# Design review: a minibinder for a Leptospiraceae CULT domain-containing protein

The target was a CULT domain-containing protein from a Leptospiraceae bacterium.

Target sequence: MRLIPLAEQKPGSEYPDAVRELLRSRNTKLRDAEETRELHQKERSEYAPWLVCARCAEPITMPENACSVDGRHRHICTNPQGITFEIGCFTQAPGVQTVGPEIIEHTWFAHYAWRIALCSRCHTHLGWCYTQERSADTDTLTKFAGLILNRLRAGNMPGSFS

Starting binder sequence: NDEEEYEKRMKERAKDEKYRKKLKKTFNELLELIKEAKEKGNFEIYDALKENLEDLRFYKEKFDGFVAEYLREKR

Predicted starting complex, target first:
Amino acid sequence: MRLIPLAEQKPGSEYPDAVRELLRSRNTKLRDAEETRELHQKERSEYAPWLVCARCAEPITMPENACSVDGRHRHICTNPQGITFEIGCFTQAPGVQTVGPEIIEHTWFAHYAWRIALCSRCHTHLGWCYTQERSADTDTLTKFAGLILNRLRAGNMPGSFS
Amino acid sequence: NDEEEYEKRMKERAKDEKYRKKLKKTFNELLELIKEAKEKGNFEIYDALKENLEDLRFYKEKFDGFVAEYLREKR
Repeated sequence: MRLIPLAEQKPGSEYPDAVRELLRSRNTKLRDAEETRELHQKERSEYAPWLVCARCAEPITMPENACSVDGRHRHICTNPQGITFEIGCFTQAPGVQTVGPEIIEHTWFAHYAWRIALCSRCHTHLGWCYTQERSADTDTLTKFAGLILNRLRAGNMPGSFS
Repeated sequence: NDEEEYEKRMKERAKDEKYRKKLKKTFNELLELIKEAKEKGNFEIYDALKENLEDLRFYKEKFDGFVAEYLREKR
């Protein structure tokens, strides 16, 4: 088994620090909930094609669901068979379905069990859904999806329904 | 060193009877799901399950070796 060295995962600041800084900047300029709500809607409209299954165009997640785990959004991970994946972390991925049990063996994220995640429509293997072990530290995300980025592509709503 | 820590954790788990039973149950559950997917003709699901089972199989083969070593030394 090969693990990606931590040094190759620099820097994870893209999401934790960038998201915090964006929110701080907007908070200092926005005074009420309506302005905040309108800005969020505009930002989603400008940035938010869906990430869809590259095979069948099923909507999988949105870019605003991207998150950092272990300080990075993107992780280069190699499985025991020597196959390397580039995985993006997302707080939710409504277009996947999980199969099988929660498994801790060969997890790339300490204290998280993985379950196989498939495209809900065509069943292409899109990655893994991670759930924090119950005895683990509670200061981290309870769950997230690790999606294989080259099995996704940008897609427009509602063209994903053709 | 990540490989040394990985093997150390696996050897520690090999001594834990509850963990050994859980891993066996997990592996058998995957085998049952693979059989079901094949019987139902769900070949995309079958392929995904087989691919992920092979990852776990690499772990389990090494793990079983440490279990055998542990049980031999215990006697």

All structures and binding changes described here were predicted by a computational model, and none was measured.

## 1. Mutant L56F

Predicted affinity for L56F was sharply down from the starting design. On the binder's third helix, L56 lay against target E105, and the phenylalanine kept that contact while also reaching target I103. The extra contact did not explain the loss, although the rigid ring may have fitted less comfortably than leucine. L56 was retained.

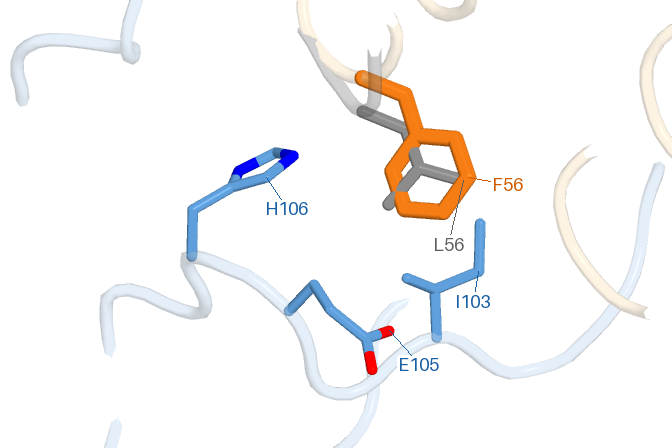
L56F beside target I103, E105 and H106, with the old side chain in gray, the new one in orange and target residues in blue. These views use one predicted model apiece and draw its polar contacts as dashes; the text goes by what most predictions agree on, which may be fewer bonds.

## 2. Mutant Y6I

When Y6I was introduced into the binder, predicted binding improved over the starting design. Y6, on the first helix, had rested on target H106 and hydrogen-bonded to it, whereas the smaller, nonpolar isoleucine made no consistent target contact in this mutant. The contacts therefore offered no explanation for the gain. Y6I was carried forward.

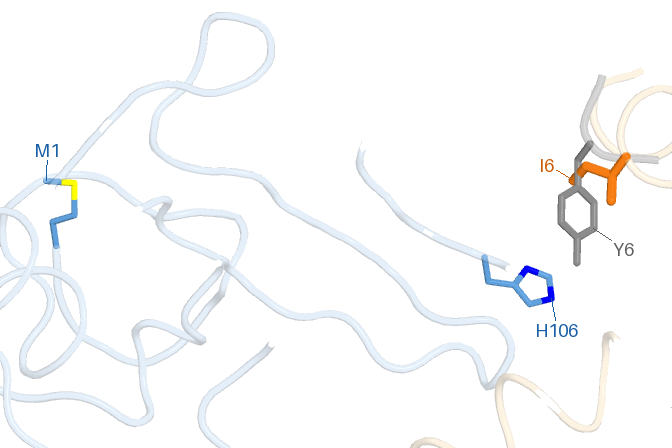
Y6I, shown with the target's M1 and H106.

## 3. Mutant T26N+D55G

T26N+D55G probably improved binding over the best design so far, according to the prediction. On the second helix, T26 had touched target P101 and I103; asparagine stayed against P101 and hydrogen-bonded to the backbone of target E102. On the third helix, glycine gave up D55's hydrogen bonds to target N79 and Q81 and only grazed that stretch.

Elsewhere, binder Y19 reached target I104, binder Y59 reached target P80, and binder E51 hydrogen-bonded to target H125, while binder N52 left target W114. The new amide may have helped, or removing the aspartate may have let the helix settle differently. Neither mutation was tested alone, and both were kept.

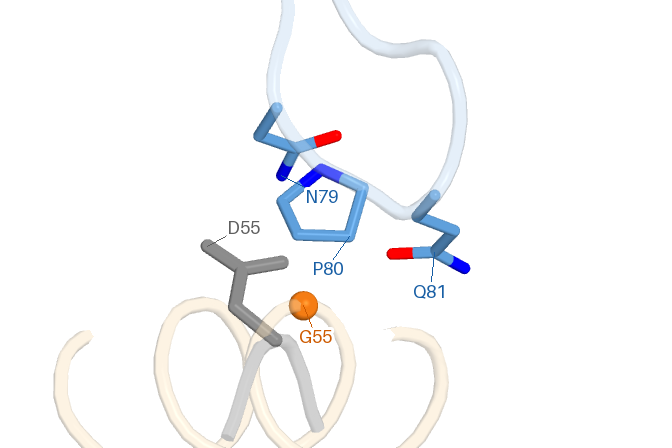
D55G, shown with target N79, P80 and Q81.

## 4. Mutant L33F+A48R

By the model's reckoning, L33F+A48R was a far weaker binder than the best design so far. L33, on the second helix, had only brushed target G100, while A48, on the third, sat against target H125. The mutant could not be placed reliably on the target, so its contacts were unknown. Both side chains grew, which made crowding at either site plausible. The pair was dropped.

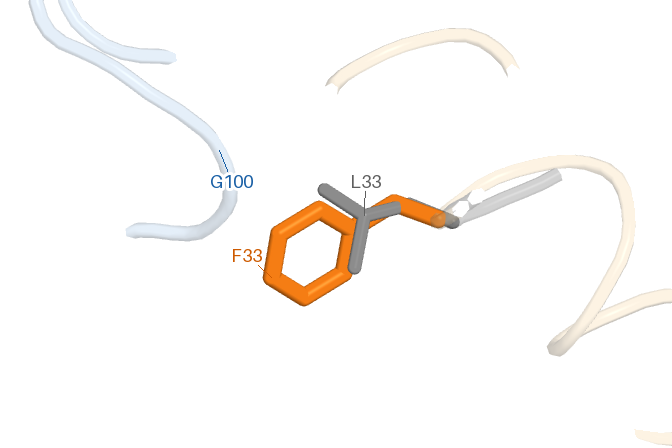
L33F near target G100, with the mutant superimposed on the earlier design's pose.

## 5. Mutant R13Y+Y59K

Taken as a pair, R13Y+Y59K was expected to bind much less tightly than the best design so far. On the first helix, tyrosine lost R13's contact with target I104. On the third, Y59 had spanned target P80, E105 and H106, of which lysine kept only H106. Binder F58 also left target P80 and Q81, and binder E51 lost its hydrogen bond to target H125. A flexible lysine may have been a poor substitute for a broad ring, but either mutation could have been responsible. Neither was kept.

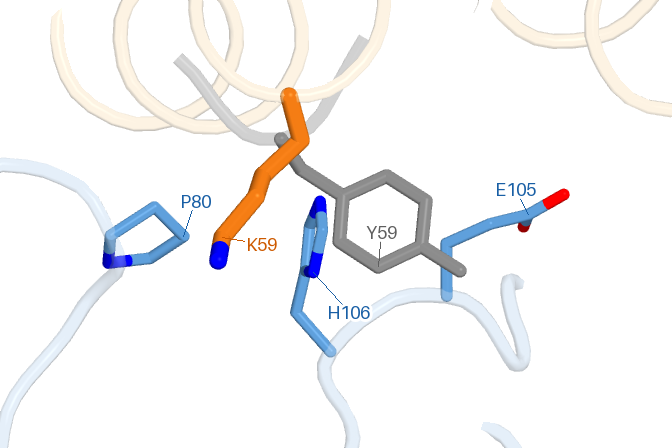
Y59K, shown with target P80, E105 and H106.

## 6. Mutant R13L+G55H

R13L+G55H was a large loss for predicted binding. Leucine, like tyrosine before it, failed to keep R13's contact with target I104. Histidine filled the space beside glycine, meeting target N79, P80 and W108. Binder L30 gained target I103, but binder Y19 and Y59 lost target I104 and P80, respectively. The missing arginine, the added bulk or both may have disturbed the fit, and the pair was set aside.

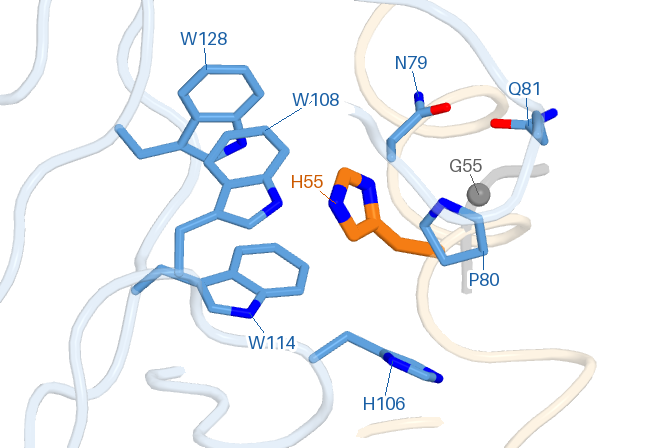
G55H among target residues including N79, P80, Q81 and W108.

## 7. Mutant E44N

Predicted affinity for E44N was flat against the best design so far. E44, on the third helix, formed a salt bridge with target R55 and leaned on target H123. The shorter, neutral asparagine kept H123 and hydrogen-bonded to the backbone of target C122. Either that bond compensated for the salt bridge, or the bridge had contributed little. E44 stayed.

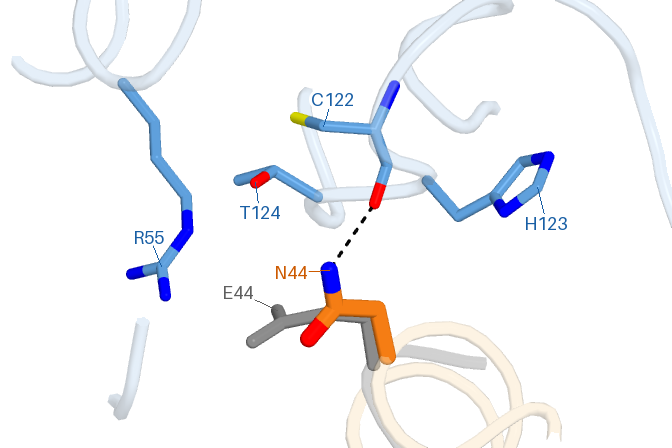
E44N, shown with target R55, C122, H123 and T124.

## 8. Mutant F58I

With F58I in the binder, modelled binding stayed about the same. The third-helix ring had covered target P80 and Q81, which isoleucine scarcely reached. Binder E51 and E54 picked up contacts with target Q81, and binder N52 regained target W114, while binder E51 lost its bond to target H125 and binder Y59 left target P80. These exchanges may have balanced out. The mutation was not adopted.

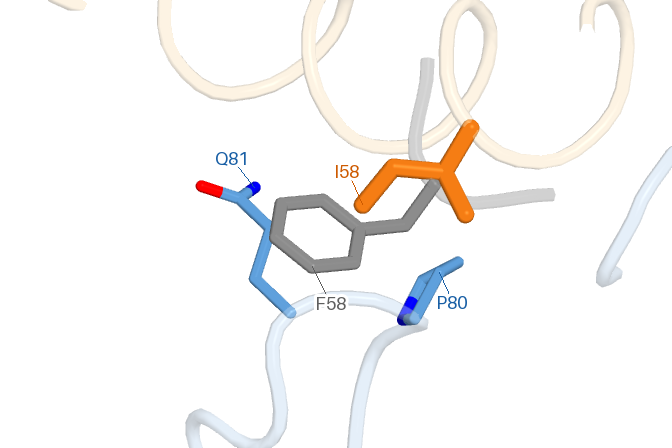
F58I beside target P80 and Q81.

## 9. Mutant E44Q

E44Q probably made no real difference to binding, as modelled. Glutamine, similar in length to glutamate but uncharged, replaced the salt bridge with hydrogen bonds to target R55 and T124 and lay against target R55 and H123. As with asparagine, the result suggested that this position did not need a negative charge. The design kept E44.

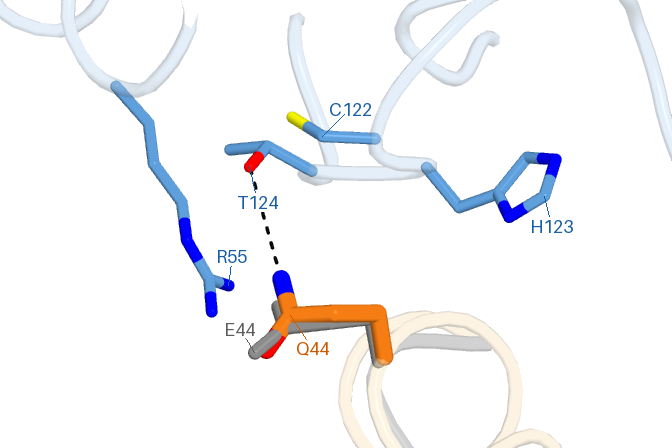
E44Q, shown with target R55, C122, H123 and T124.

## 10. Mutant L30F

The model judged L30F about as good a binder as the best design so far. On the second helix, L30 touched target P101, and phenylalanine extended that contact to target I103, W114 and I116. Neighbouring contacts shifted both ways: binder N52 gained target W114 and binder E51 changed hydrogen-bond partners, while binder Y19 and F58 lost target I104 and P80, respectively. Covering more hydrophobic surface brought no net benefit, and L30 remained.

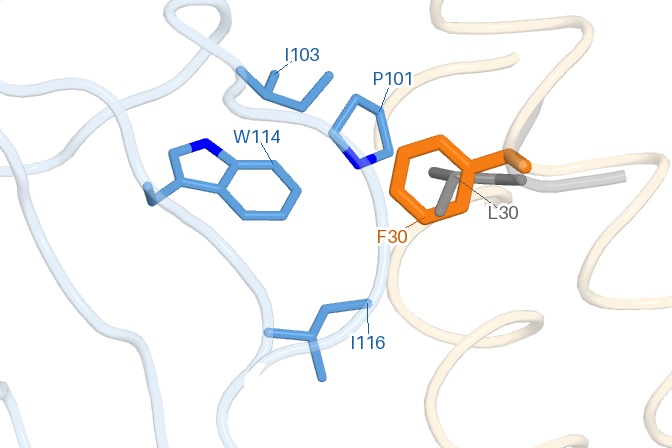
L30F among target P101, I103, W114 and I116.

## 11. Mutant N1M+E51F

Taken together, N1M+E51F was predicted to bind more tightly than the best design so far. At the binder's N-terminus, N1 had no consistent partner; methionine lay against target T107, W108 and A110, with a hydrogen bond between its backbone and that of W108. On the third helix, E51 had touched target F85 and hydrogen-bonded to target H125. Phenylalanine instead nestled against target I83, F85 and H125, a largely nonpolar and aromatic patch that plausibly suited a ring better than a carboxylate.

Binder L56 lost a contact with target I103. Both mutations added contacts, so the credit could not be assigned to either, and both were carried forward.

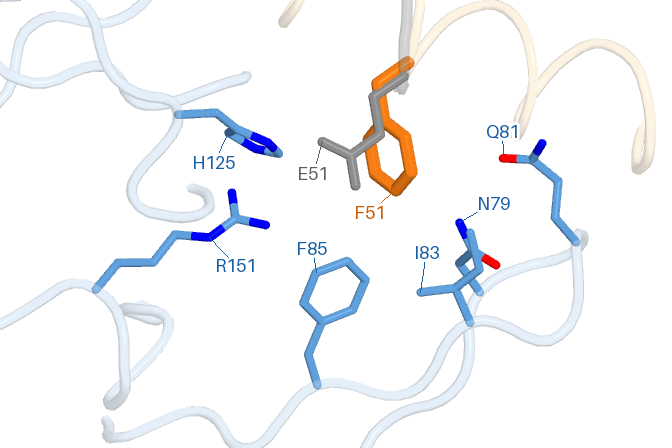
E51F among target residues including I83, F85 and H125.

## 12. Mutant D2P+E44K

D2P+E44K was binding-neutral in the prediction. Binder position 2, in the N-terminal loop, held no lasting target contact as either aspartate or proline. Lysine at 44 still rested on target H123, but replaced the salt bridge with a positive charge close to target R55. Unless proline masked a cost, even charge reversal was tolerated here. Neither mutation was kept.

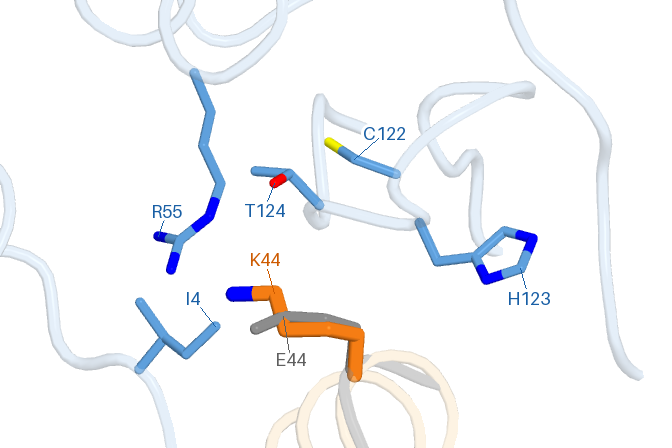
E44K near target residues including R55, C122, H123 and T124.

## 13. Mutant I45V

Computed affinity for I45V was level with the best design so far. Isoleucine on the third helix contacted target L118 and H123, and valine reached both despite being one carbon smaller. A branched, nonpolar side chain of either size appeared sufficient. I45 stayed in place.

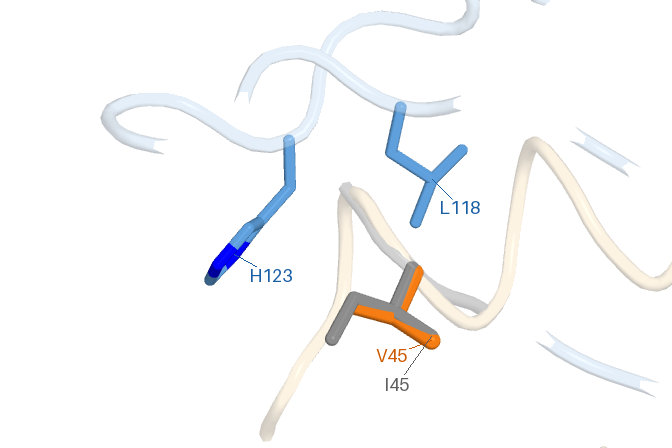
I45V beside target L118 and H123.

## 14. Mutant L23F

When L23F was introduced, predicted binding hardly changed. Leucine and phenylalanine at this second-helix site both lay against target E105. Binder L56 shifted from target E105 to I103 and W114, and binder N26 exchanged its contact with target I103 for a hydrogen bond to the target's E102 backbone. The ring seemed to rearrange its neighbours without adding anything overall, and it was not adopted.

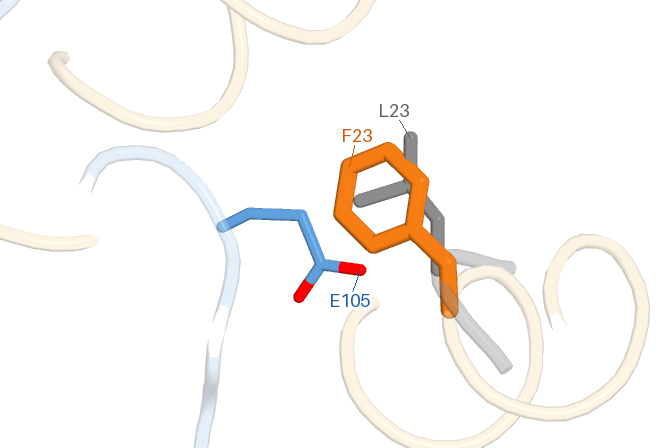
L23F beside target E105.

## 15. Mutant E5Q+A48P

E5Q+A48P probably impaired binding severely, going by the model, which found no dependable placement for the mutant. E5, on the first helix, had no regular target contact, whereas A48 had sat against target H125. Proline lacks the backbone hydrogen needed for helical bonding, so distortion of the third helix was the likelier cause, though it was not tested separately. Both mutations were discarded.

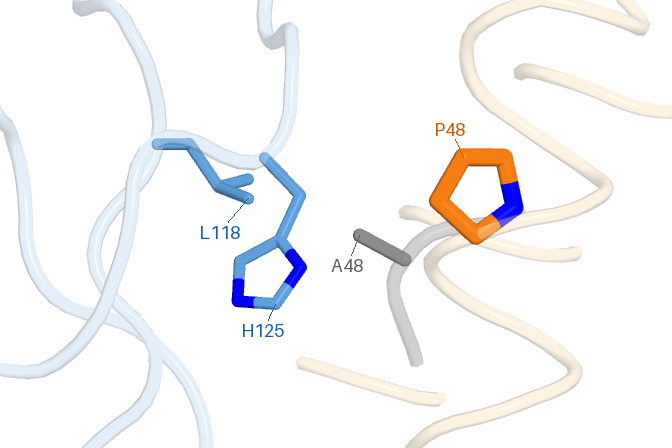
A48P, shown with target L118 and H125.

## 16. Mutant F58V

By the model's estimate, F58V bound about as well as the best design so far. Valine kept the phenylalanine's contact with target P80 and lost the one with target Q81. Together with F58I, this suggested that an aromatic ring was dispensable at binder position 58. F58 was nevertheless retained.

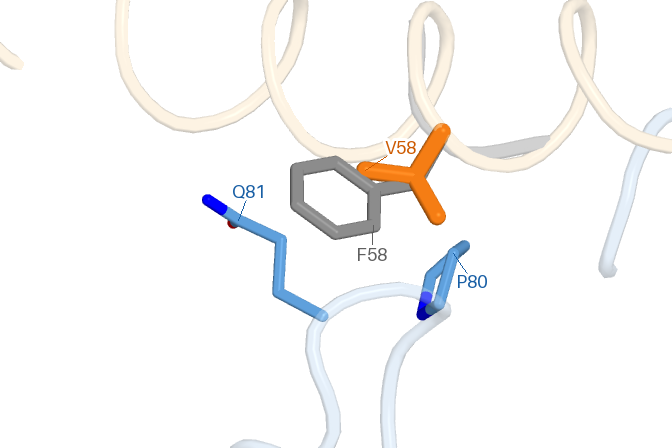
F58V beside target P80 and Q81.

## 17. Mutant I45S+N52D

As a pair, I45S+N52D was expected to bind far less tightly than the best design so far. Serine traded I45's packing against target L118 and H123 for a hydrogen bond to the H123 backbone. Further along the third helix, aspartate kept N52's contact with target I116 but lost its hydrogen bond to target W128, and the binder as a whole sat differently. Lost nonpolar packing and a charge beside hydrophobic residues were both plausible causes. The pair was dropped.

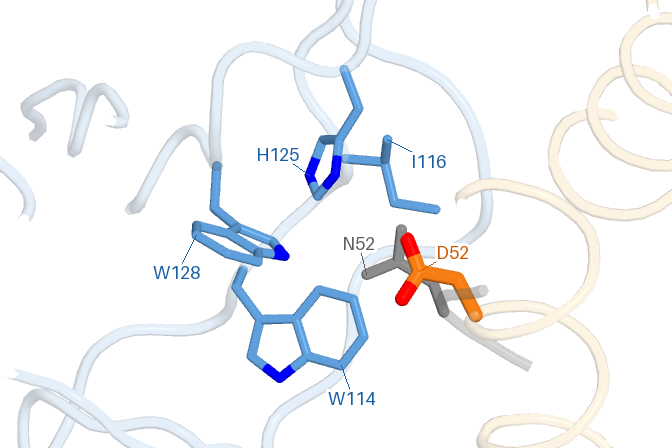
N52D among target W114, I116, H125 and W128.

## 18. Mutant N52Q+E54D

N52Q+E54D was a heavy loss for modelled binding. The longer glutamine touched target W114 as well as I116, but lacked N52's hydrogen bond to target W128. Position 54, on the same helix, only skimmed target Q81 before and after. Binder M1 lost its backbone bond to target W108 and its contact with target A110, and binder I6 lost a contact it had by then made with target H106, although binder Y19 and N26 gained hydrogen bonds.

Both replacements of N52 had thus lost the W128 bond, hinting that asparagine's length and chemistry mattered, but each came with a second mutation. This pair was also rejected.

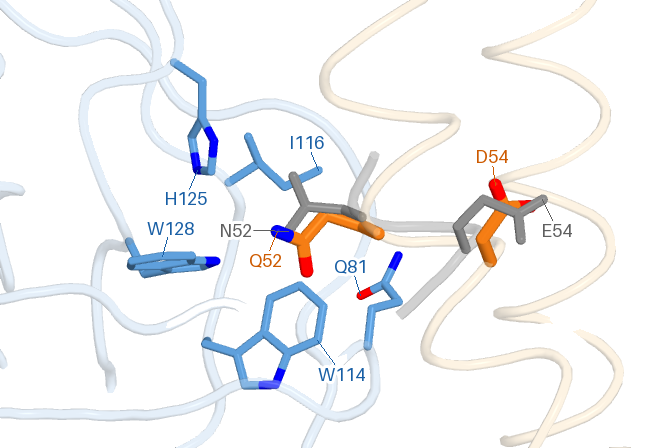
N52Q+E54D, shown with target Q81, W114, I116, H125 and W128.

## 19. Mutant R9A

Predicted affinity for R9A was down from the best design so far. R9, on the first helix, had only glanced off target A110 and H111, and alanine made no lasting contact. Binder M1 again lost its bond to target W108 and its contact with target A110, and binder R13 left target I104. New contacts from binder Y19, N26 and N52 did not make up the difference. R9 may have helped indirectly by positioning the first helix and N-terminus, and it was retained.

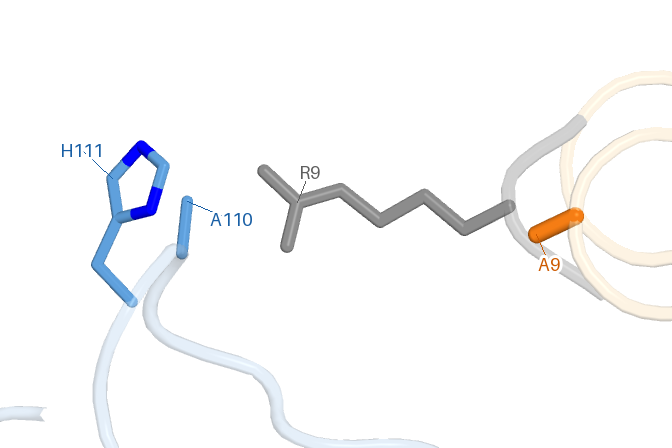
R9A beside target A110 and H111.

## The final design

The best design overall was mutant 11, carrying N1M+Y6I+T26N+E51F+D55G relative to the start. It was predicted to bind far better than the starting design, and its interface was modelled with confidence.

Final binder sequence: MDEEEIEKRMKERAKDEKYRKKLKKNFNELLELIKEAKEKGNFEIYDALKFNLEGLRFYKEKFDGFVAEYLREKR

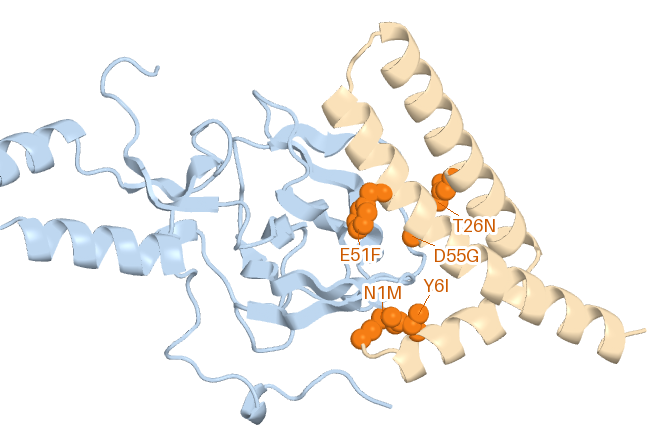
The whole final complex, with the target in pale blue, the binder in pale orange and side chains that differ from the start as orange spheres.

## What the predictions favored for this target

The binder's third helix carried much of the interface. The predictions favored a branched nonpolar residue at 45 against target L118 and H123, alanine at 48 against target H125, phenylalanine at 51 on target I83, F85 and H125, and asparagine at 52 bonded to target W128. Further along, they favored glycine at 55, leucine at 56 and tyrosine at 59 across target P80, E105 and H106. Most of these preferences came from paired mutations and remained inferences.

On the rest of the binder, the favored set was methionine at 1 beside target W108, isoleucine rather than tyrosine at 6, arginines at 9 and 13, and asparagine at 26 near target P101 to I103. Binder position 44 accepted neutral or charged polar residues, 58 accepted smaller nonpolar ones, and phenylalanine at 23 or 30 added nothing.

The clearest changes to avoid were L56F and R9A, each predicted to weaken binding alone. The paired mutants also argued against arginine or proline at 48, phenylalanine at 33, serine at 45, histidine at 55, lysine at 59, and replacing binder R13 or N52.